Student: The target is an aspartyl protease family protein from a candidate division Zixibacteria bacterium.

Its sequence is MGQVKVKIDVVNWADMQLSAKGYIPSDKIRRLELDALVDTGAASLNLPVSVIEKLGLIKADERIIRTANGTVTRKVYAGAWVTILGRSHIFGVVELPDDCPPLIGVVVLEELDLVPNPTKETLEPNPAHGGEWTSYAY

The starting minibinder is SRALSRAVERFLAQRPTPAEVRAFLAELVRRGLVGRNSPSRLLLYFLLRYFEESGDLSHDTFAAGVLDIVRDEEAARAR

Backbone model:
Amino acid sequence: MGQVKVKIDVVNWADMQLSAKGYIPSDKIRRLELDALVDTGAASLNLPVSVIEKLGLIKADERIIRTANGTVTRKVYAGAWVTILGRSHIFGVVELPDDCPPLIGVVVLEELDLVPNPTKETLEPNPAHGGEWTSYAY
Amino acid sequence: SRALSRAVERFLAQRPTPAEVRAFLAELVRRGLVGRNSPSRLLLYFLLRYFEESGDLSHDTFAAGVLDIVRDEEAARAR
């Protein structure tokens, strides 16, 4: 069984909303296409610091993260609009060192109703729902 | 109620500097008139940053944007 990687589109949600309202031009919307690794051991969307800076996301909080090698404090950012396989939602982002790849955690998978297929090394619409996007109440 | 949007409108009519707007918006958050985790807070922050950094956004358009976002916040809270 191999790693599951997926292309994701990440947009600064506030830029997108302000452009839709006519207050900034659409070419000022900060966005990136990234190759991300699905990591079911992670809860949240995790992005390298340099990616967060390019997107212009705002720090919202700090979080103590327990790892196998001890604890670290990571900054948490707001306002990432993420699209994977045509499904989109807003997420908070936990920062990573720049030598780490972007990580897709379980909160993102559950919100977008996506399931990893390790054999094919793909992320797929949830087959139990016939490929229809199903959202549970938060 | 439209009390918040009227107060904001009076403030913006004075043509405040970006620093004065930042302090005013921080006070709205501190007083709970705009929620700390509200989408409106995020939008106001980025509109102000764009106004400060760009030069392409007139004061009138900036003021209209601030009022629009505040009116949306008032409407959401009234529900």
């Amino acid at each position: 069984m191999g790693q599951v990687k997926v292309k994701i589109d990440v947009v600064n949600w506030a830029d997108m909303q302000l452009s839709a309202k006519g207050y900034i031009p659409s070419d000022k919307i900060r966005r990136l296409e990234l190759d991300a690794l699905v990591d079911t051991g992670a809860a949240s969307l995790n992005l390298p610091v340099s990616v967060i800076e390019k997107l212009g996301l705002i720090k919202a909080d700090e979080r103590i993260i327990r790892t196998a090698n001890g604890t670290v404090t990571r900054k948490v950012y707001a306002g990432a609009w993420v699209t994977i396989l045509g499904r989109s939602h807003i997420f908070g982002v936990v920062e990573l060192p720049d030598d780490c790849p972007p990580l897709i955690g379980v909160v993102v998978l559950e919100e977008l109703d996506l399931v990893p297929n390790p054999t094919k090394e793909t992320l797929e619409p949830n087959p139990a729902h016939g490929g229809e996007w199903t959202s549970y109440a938060y | 109620s439209r009390a918040l949007s009227r107060a904001v409108e009076r403030f913006l009519a004075q043509r405040p500097t970006p620093a004065e707007v930042r302090a005013f918006l921080a006070e709205l958050v501190r007083r709970g008139l705009v929620g700390r985790n509200s989408p409106s807070r995020l939008l106001l922050y980025f509109l102000l940053r764009y106004f400060e950094e760009s030069g392409d956004l007139s004061h009138d358009t900036f003021a209209a944007g601030v009022l629009d976002i505040v009116r949306d916040e008032e409407a959401a809270r009234a529900r």

Tutor: Every structure and binding outcome here is a computed prediction, and none comes from an assay.

Student: What is your best estimate: does R49Q strengthen, weaken or preserve binding?

Tutor: Strengthens, by this estimate. Arg49, in the binder's third helix, has no lasting contact with the target, whereas Gln49 hydrogen-bonds to Arg30 in a target loop. A neutral amide probably suits that positive neighbor better than another arginine does. This variant becomes the parent.

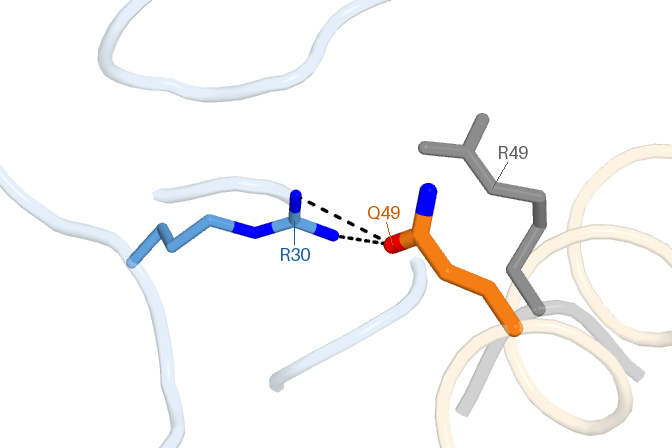
R49Q near the target's Arg30, with the old side chain in gray, the new one in orange and target residues in blue. Throughout, dashed lines are the polar contacts of just the one model drawn; only those that persist from model to model count as bonds in the text.

Student: Is A64P a gain-of-affinity substitution?

Tutor: No, it reduces predicted affinity. Alanine and proline at this position in the fourth helix both just graze the target's Tyr23, so the contacts don't explain it. Proline lacks a backbone NH and may disturb the helix. The parent stays.

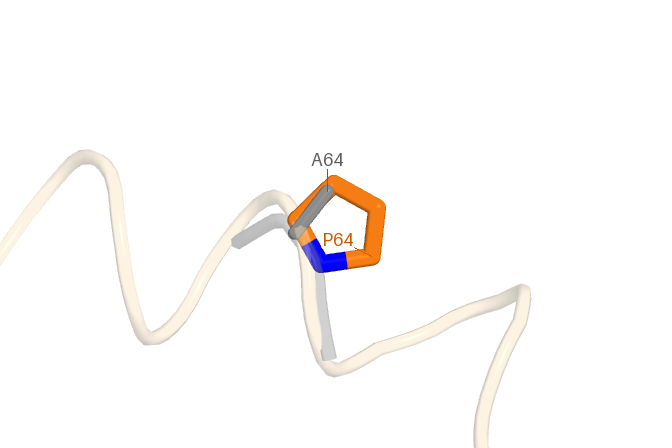
A64P, with no target residue near enough to be drawn.

Student: Will Y50I let the binder engage the target more strongly?

Tutor: No, far less strongly, as modelled. Tyr50, in the third helix, lies against the target's Ile24, Pro25 and Lys28. With isoleucine, the binder can no longer be placed reliably on the target. This parent seems to depend on the ring's reach, and it keeps its tyrosine.

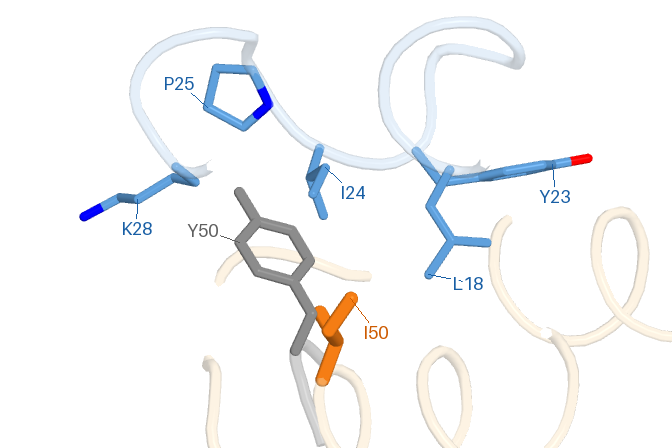
Y50I beside the target's Ile24, Pro25 and Lys28.

Student: Is binding lower or higher after D68R?

Tutor: Much lower, in the prediction. Asp68, in the fourth helix, forms a salt bridge with the target's Lys21 and a hydrogen bond to its Tyr23. Arginine leaves no trustworthy bound arrangement, plausibly because it turns the attraction to Lys21 into repulsion. Asp68 stays.

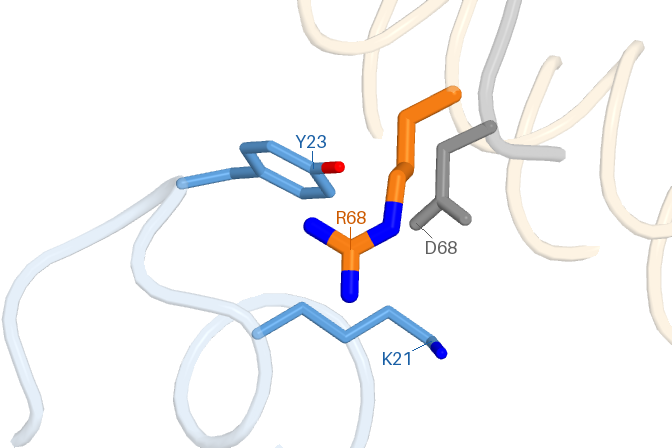
D68R with the target's Lys21 and Tyr23.

Student: Hypothetically, would R36Y/Q49K make this binder worse or better?

Tutor: Far worse, computationally. In a binder loop, Arg36 has no stable partner, and Tyr36 only skims the target's Ala60. Lys49 gives up glutamine's hydrogen bond to the target's Arg30 and restores a positive charge there. That is a reasonable suspect, but the edits come together, so the blame can't be assigned. Neither is kept.

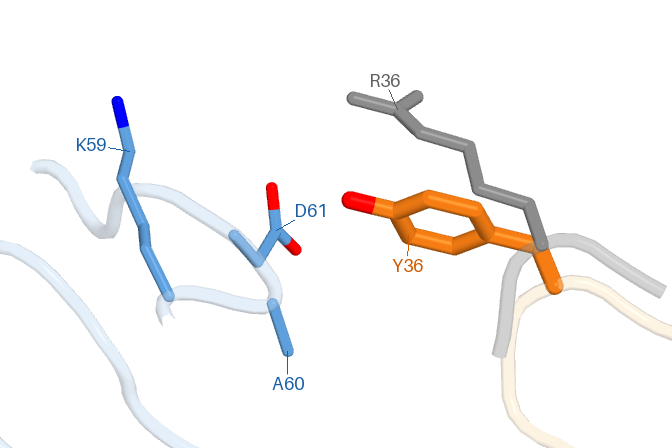
R36Y near the target's Lys59, Ala60 and Asp61.

Student: Give me a call on L47W: keep, cut, or indifferent?

Tutor: Cut; predicted binding worsens. Tryptophan rests on the target's Leu18 and Tyr23 just as Leu47 does, but other parts of the third helix suffer. Leu42 leaves the target's Ile58, Gln49 loses its bond to Arg30, and Tyr50 comes off Pro25. The bulky ring may be nudging the helix out of place.

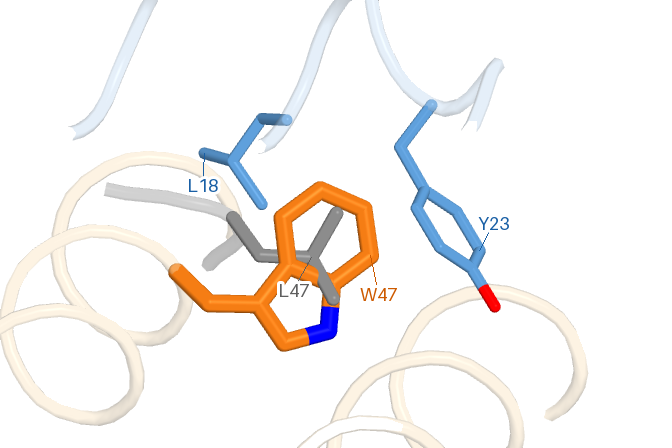
L47W against the target's Leu18 and Tyr23.

Student: Would you estimate that L47E strengthens, weakens or preserves binding?

Tutor: Weakens it greatly, by this estimate. Leucine's contact with the target's Leu18 and Tyr23 gives way to a complex too uncertain to interpret. Burying a carboxylate against such nonpolar surfaces would cost its hydration and offer little in return, which is the likely trouble. The parent keeps Leu47.

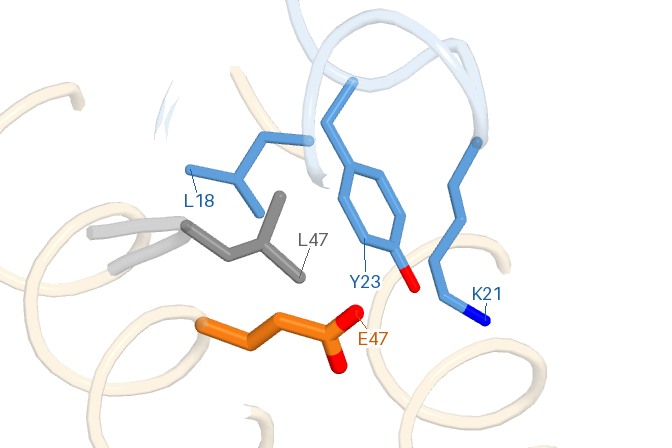
L47E among the target's Leu18, Lys21 and Tyr23.

Student: Does L42R bring a gain in affinity?

Tutor: No, predicted affinity falls sharply. Leu42, earlier in the third helix, nestles against the target's Ile58 and Ala78. With arginine, no dependable binding geometry emerges. This hydrophobic patch presumably has no place for a long, charged side chain, and the edit is dropped.

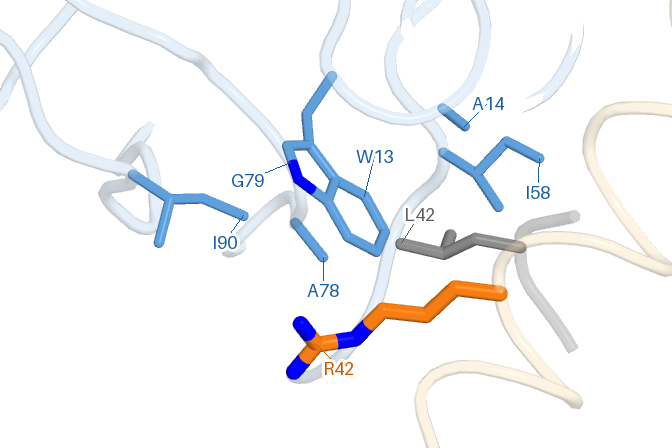
L42R with the target's Trp13, Ile58 and Ala78.

Student: Will the binder engage the target more strongly with F46R?

Tutor: Yes, more strongly, according to the model. Phe46, in the middle of the third helix, contacts the target's Ala14, Arg30, Gly56 and Ile58. Arg46 keeps Ala14 and Arg30, reaches Leu18 and forms a salt bridge with Asp15. The binder's Arg41 also gains a hydrogen bond to the backbone of the target's Lys59.

There are costs. Arg46 sits near the like charge of Arg30, Gln49 loses its bond to that residue, and the binder's Tyr45 and Leu47 ease away from Ile58 and Leu18, respectively. The new polar contacts apparently outweigh these losses. This is the new parent.

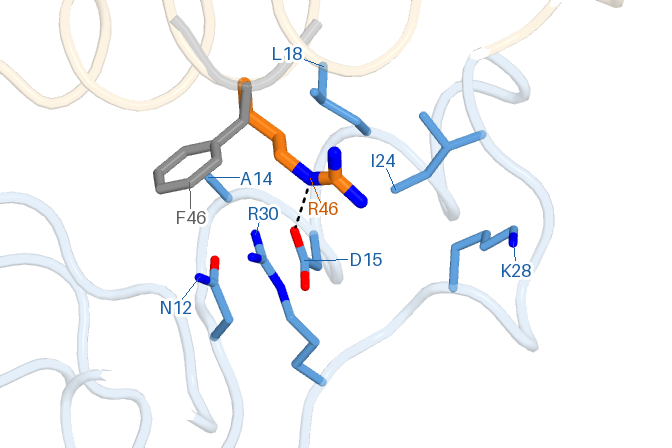
F46R among the target's Ala14, Asp15, Leu18 and Arg30.

Student: After F51W, is binding lower or higher?

Tutor: Neither; it is predicted to be essentially the same. Position 51 is in the third helix, but neither ring makes lasting contact with the target, so the added bulk seems to have nothing to grip. The parent is unchanged.

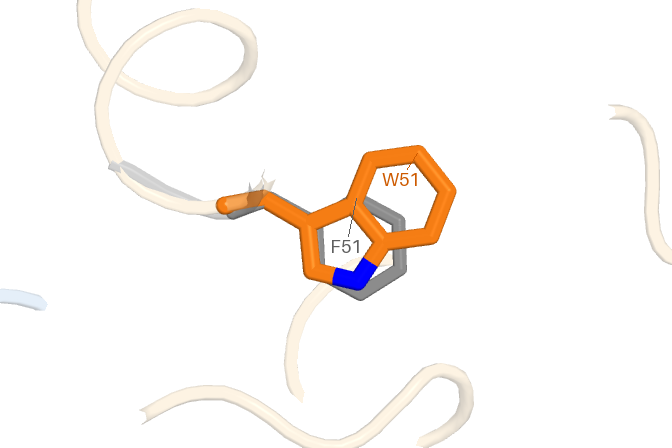
F51W, with no target residue within drawing range.

Student: Would A3R/N37R make the binder worse or better?

Tutor: Neither, in these calculations. Position 3, in the first helix, stays clear of the target with either residue. In the loop, Asn37 brushes the target's Ala60, while Arg37 forms a salt bridge with Asp61 but also approaches the target's positive Arg63. Attraction and repulsion may cancel. The pair is not carried forward.

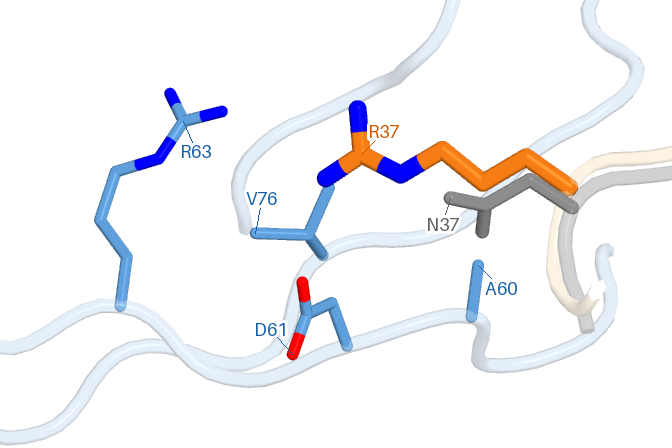
N37R near the target's Ala60, Asp61 and Arg63.

Student: What is your call on Y45A: keep, cut, or indifferent?

Tutor: Indifferent; modelled binding is flat. In this parent, Tyr45 of the third helix has only glancing contact with the target's Ile58, and alanine has about as much. The ring appears to contribute little here, but removing it gains nothing, so it stays.

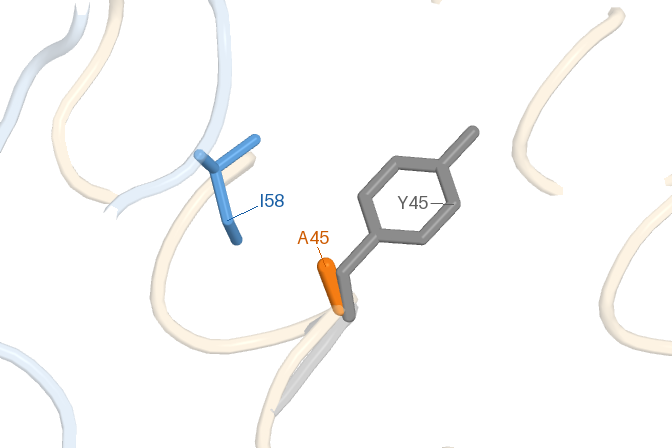
Y45A beside the target's Ile58.

Student: By your estimate, does L33R strengthen, weaken or preserve binding?

Tutor: Preserves it, by this estimate. Neither leucine nor arginine at this binder loop position holds on to the target, which is probably why the new charge makes little difference. We continue with the same parent.

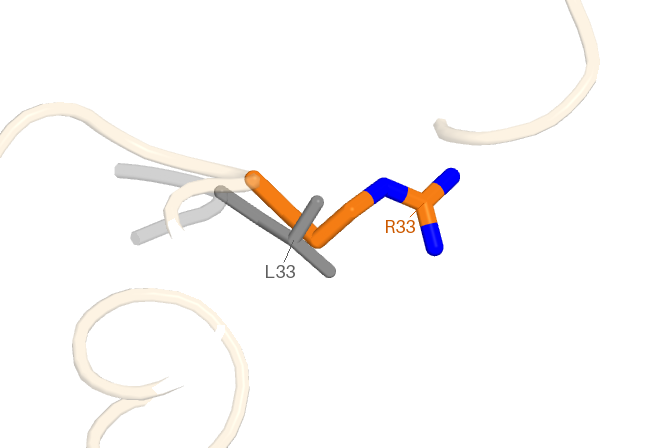
L33R, with no target residue close enough to appear.

Student: Is S5R an affinity-raising substitution?

Tutor: No, computed affinity is about unchanged. Serine and arginine at this first-helix position both lack a steady target partner. The binder's Asp68 regains its hydrogen bond to the target's Tyr23, but the edit has no obvious link to that, and no overall benefit follows. Ser5 remains.

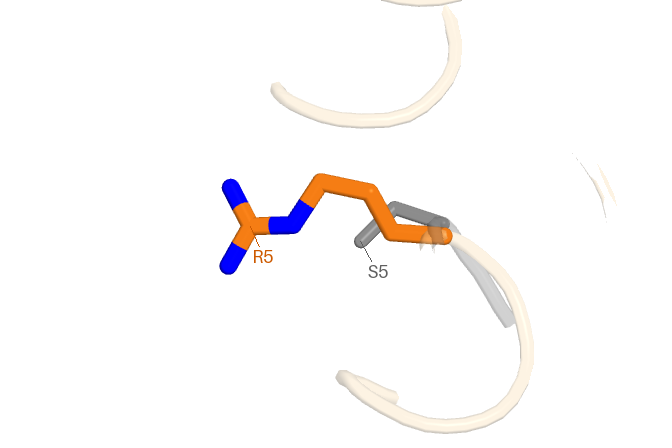
S5R, with no target residue drawn nearby.

Student: Will L47A give stronger engagement of the target?

Tutor: No, weaker engagement is predicted. In this parent Leu47 leans on the target's Tyr23. Alanine only just reaches Leu18, and the binder's Thr61 loses Tyr23 as well. Taken with tryptophan and glutamate, this suggests the site needs a nonpolar side chain of about leucine's size. Leu47 is retained.

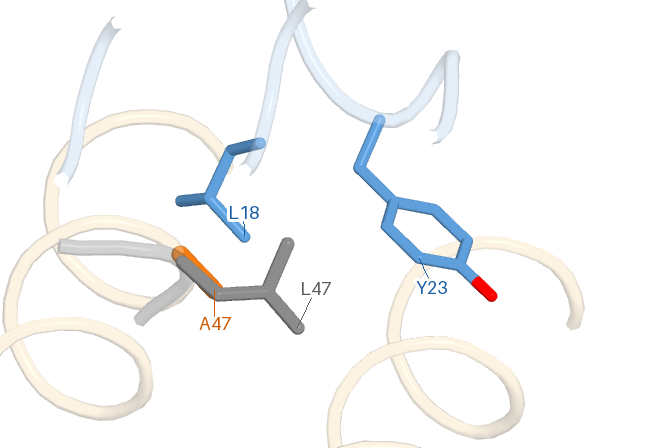
L47A with the target's Leu18 and Tyr23.

Student: Is binding lower or higher with R46T/L57M?

Tutor: Higher, as predicted. Thr46 still fits against the target's Ala14 and Leu18, giving up both the Asp15 salt bridge and the uncomfortable closeness to Arg30. In a binder loop, Met57 settles onto the target's Tyr23, which Leu57 only grazed. The binder's Leu47 and Thr61 lose Tyr23, but Tyr45 regains Ile58, Leu47 regains Leu18, and Gln49 bonds to Arg30 again.

A compact residue at 46 may let the helix sit better, and flexible methionine may suit the tyrosine ring, though neither edit can be credited alone. Both go into the new parent.

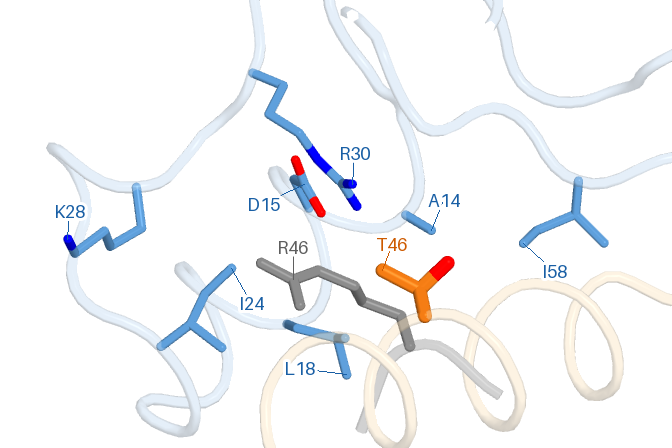
R46T among the target's Ala14, Asp15, Leu18 and Arg30.

Student: Hypothetically, is the binder worse or better with P39A?

Tutor: Neither better nor worse, by prediction. Pro39, early in the third helix, sits against the target's Trp13, and alanine does too. A small nonpolar surface seems sufficient there. The parent keeps its proline.

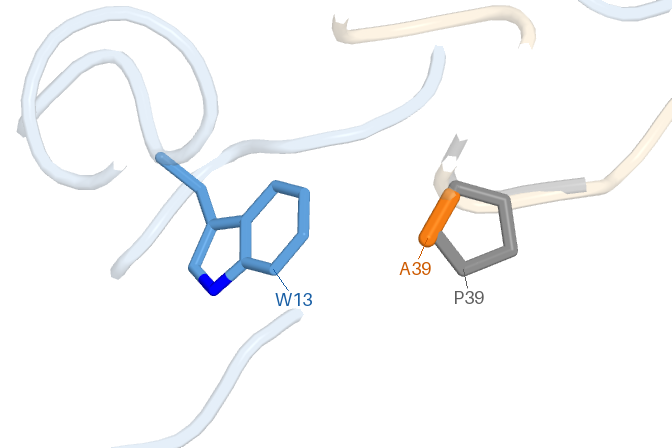
P39A against the target's Trp13.

Student: Give me a call on N37D/Y50I: keep, cut, or indifferent?

Tutor: Indifferent; expected binding is flat. Asp37 loses asparagine's faint contact with the target's Ala60. Ile50 holds Ile24 but not Pro25 or Lys28. Elsewhere, the binder's Gln49 gains a hydrogen bond to the backbone of the target's Gly56, and Asp68 moves against Tyr23 while Met57 leaves it.

Y50I alone was very damaging in an earlier parent, so the need for tyrosine evidently depends on context. The changes since then at 46 and 57, or N37D itself, might compensate, but this variant can't tell them apart. The parent stays.

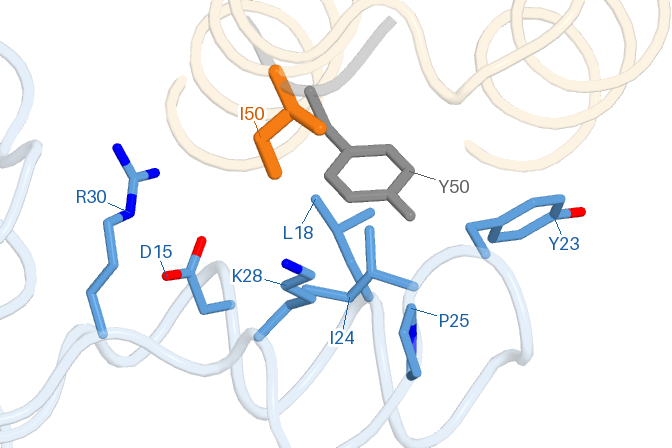
Y50I near the target's Ile24, Pro25 and Lys28.

Student: Which design comes out best overall?

Tutor: The one carrying F46T/R49Q/L57M relative to the start. Its predicted binding is far better than the starting design's, and its interface is modelled with confidence.

Its sequence is SRALSRAVERFLAQRPTPAEVRAFLAELVRRGLVGRNSPSRLLLYTLLQYFEESGDMSHDTFAAGVLDIVRDEEAARAR

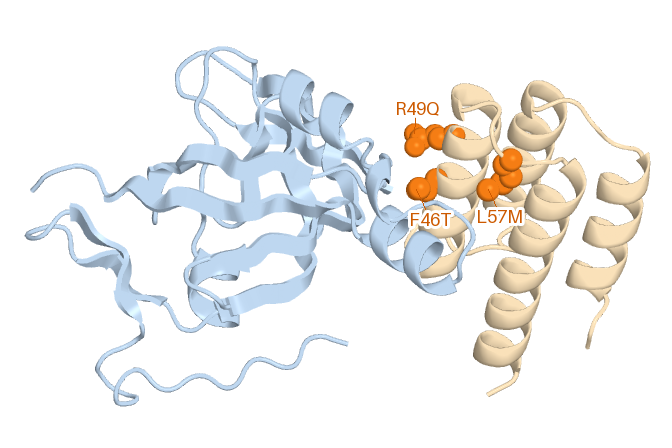
The whole final complex, with the target in pale blue, the binder in pale orange and the side chains that differ from the start as orange spheres.

Student: So what does this target want from a binder?

Tutor: The predictions favor a largely nonpolar third helix laid across the target's Trp13, Ala14, Leu18 and Ile58. Leucine suits binder positions 42 and 47, while Leu43, never varied, covers Trp13, Ala14, Gln17 and Leu18. Position 39 accepts proline or alanine. Position 46 need not be aromatic: arginine improves on phenylalanine, and threonine does better still when paired with Met57 on the target's Tyr23. Tyrosine is the safer choice at 50, against the target's Ile24, Pro25 and Lys28.

Around that core, they favor matched polar groups: neutral Gln49 facing the target's Arg30, and acidic Asp68 facing its Lys21, supported by the unvaried Asp72. The binder's Arg41 adds a bond to the Lys59 backbone.

They argue against arginine at 42 or 68, proline at 64, and a charged, very large or very small side chain at 47, and they make a positive charge at 49 look doubtful. Edits at positions that make no steady target contact, such as 3, 5, 33 and 51, bring no predicted gain.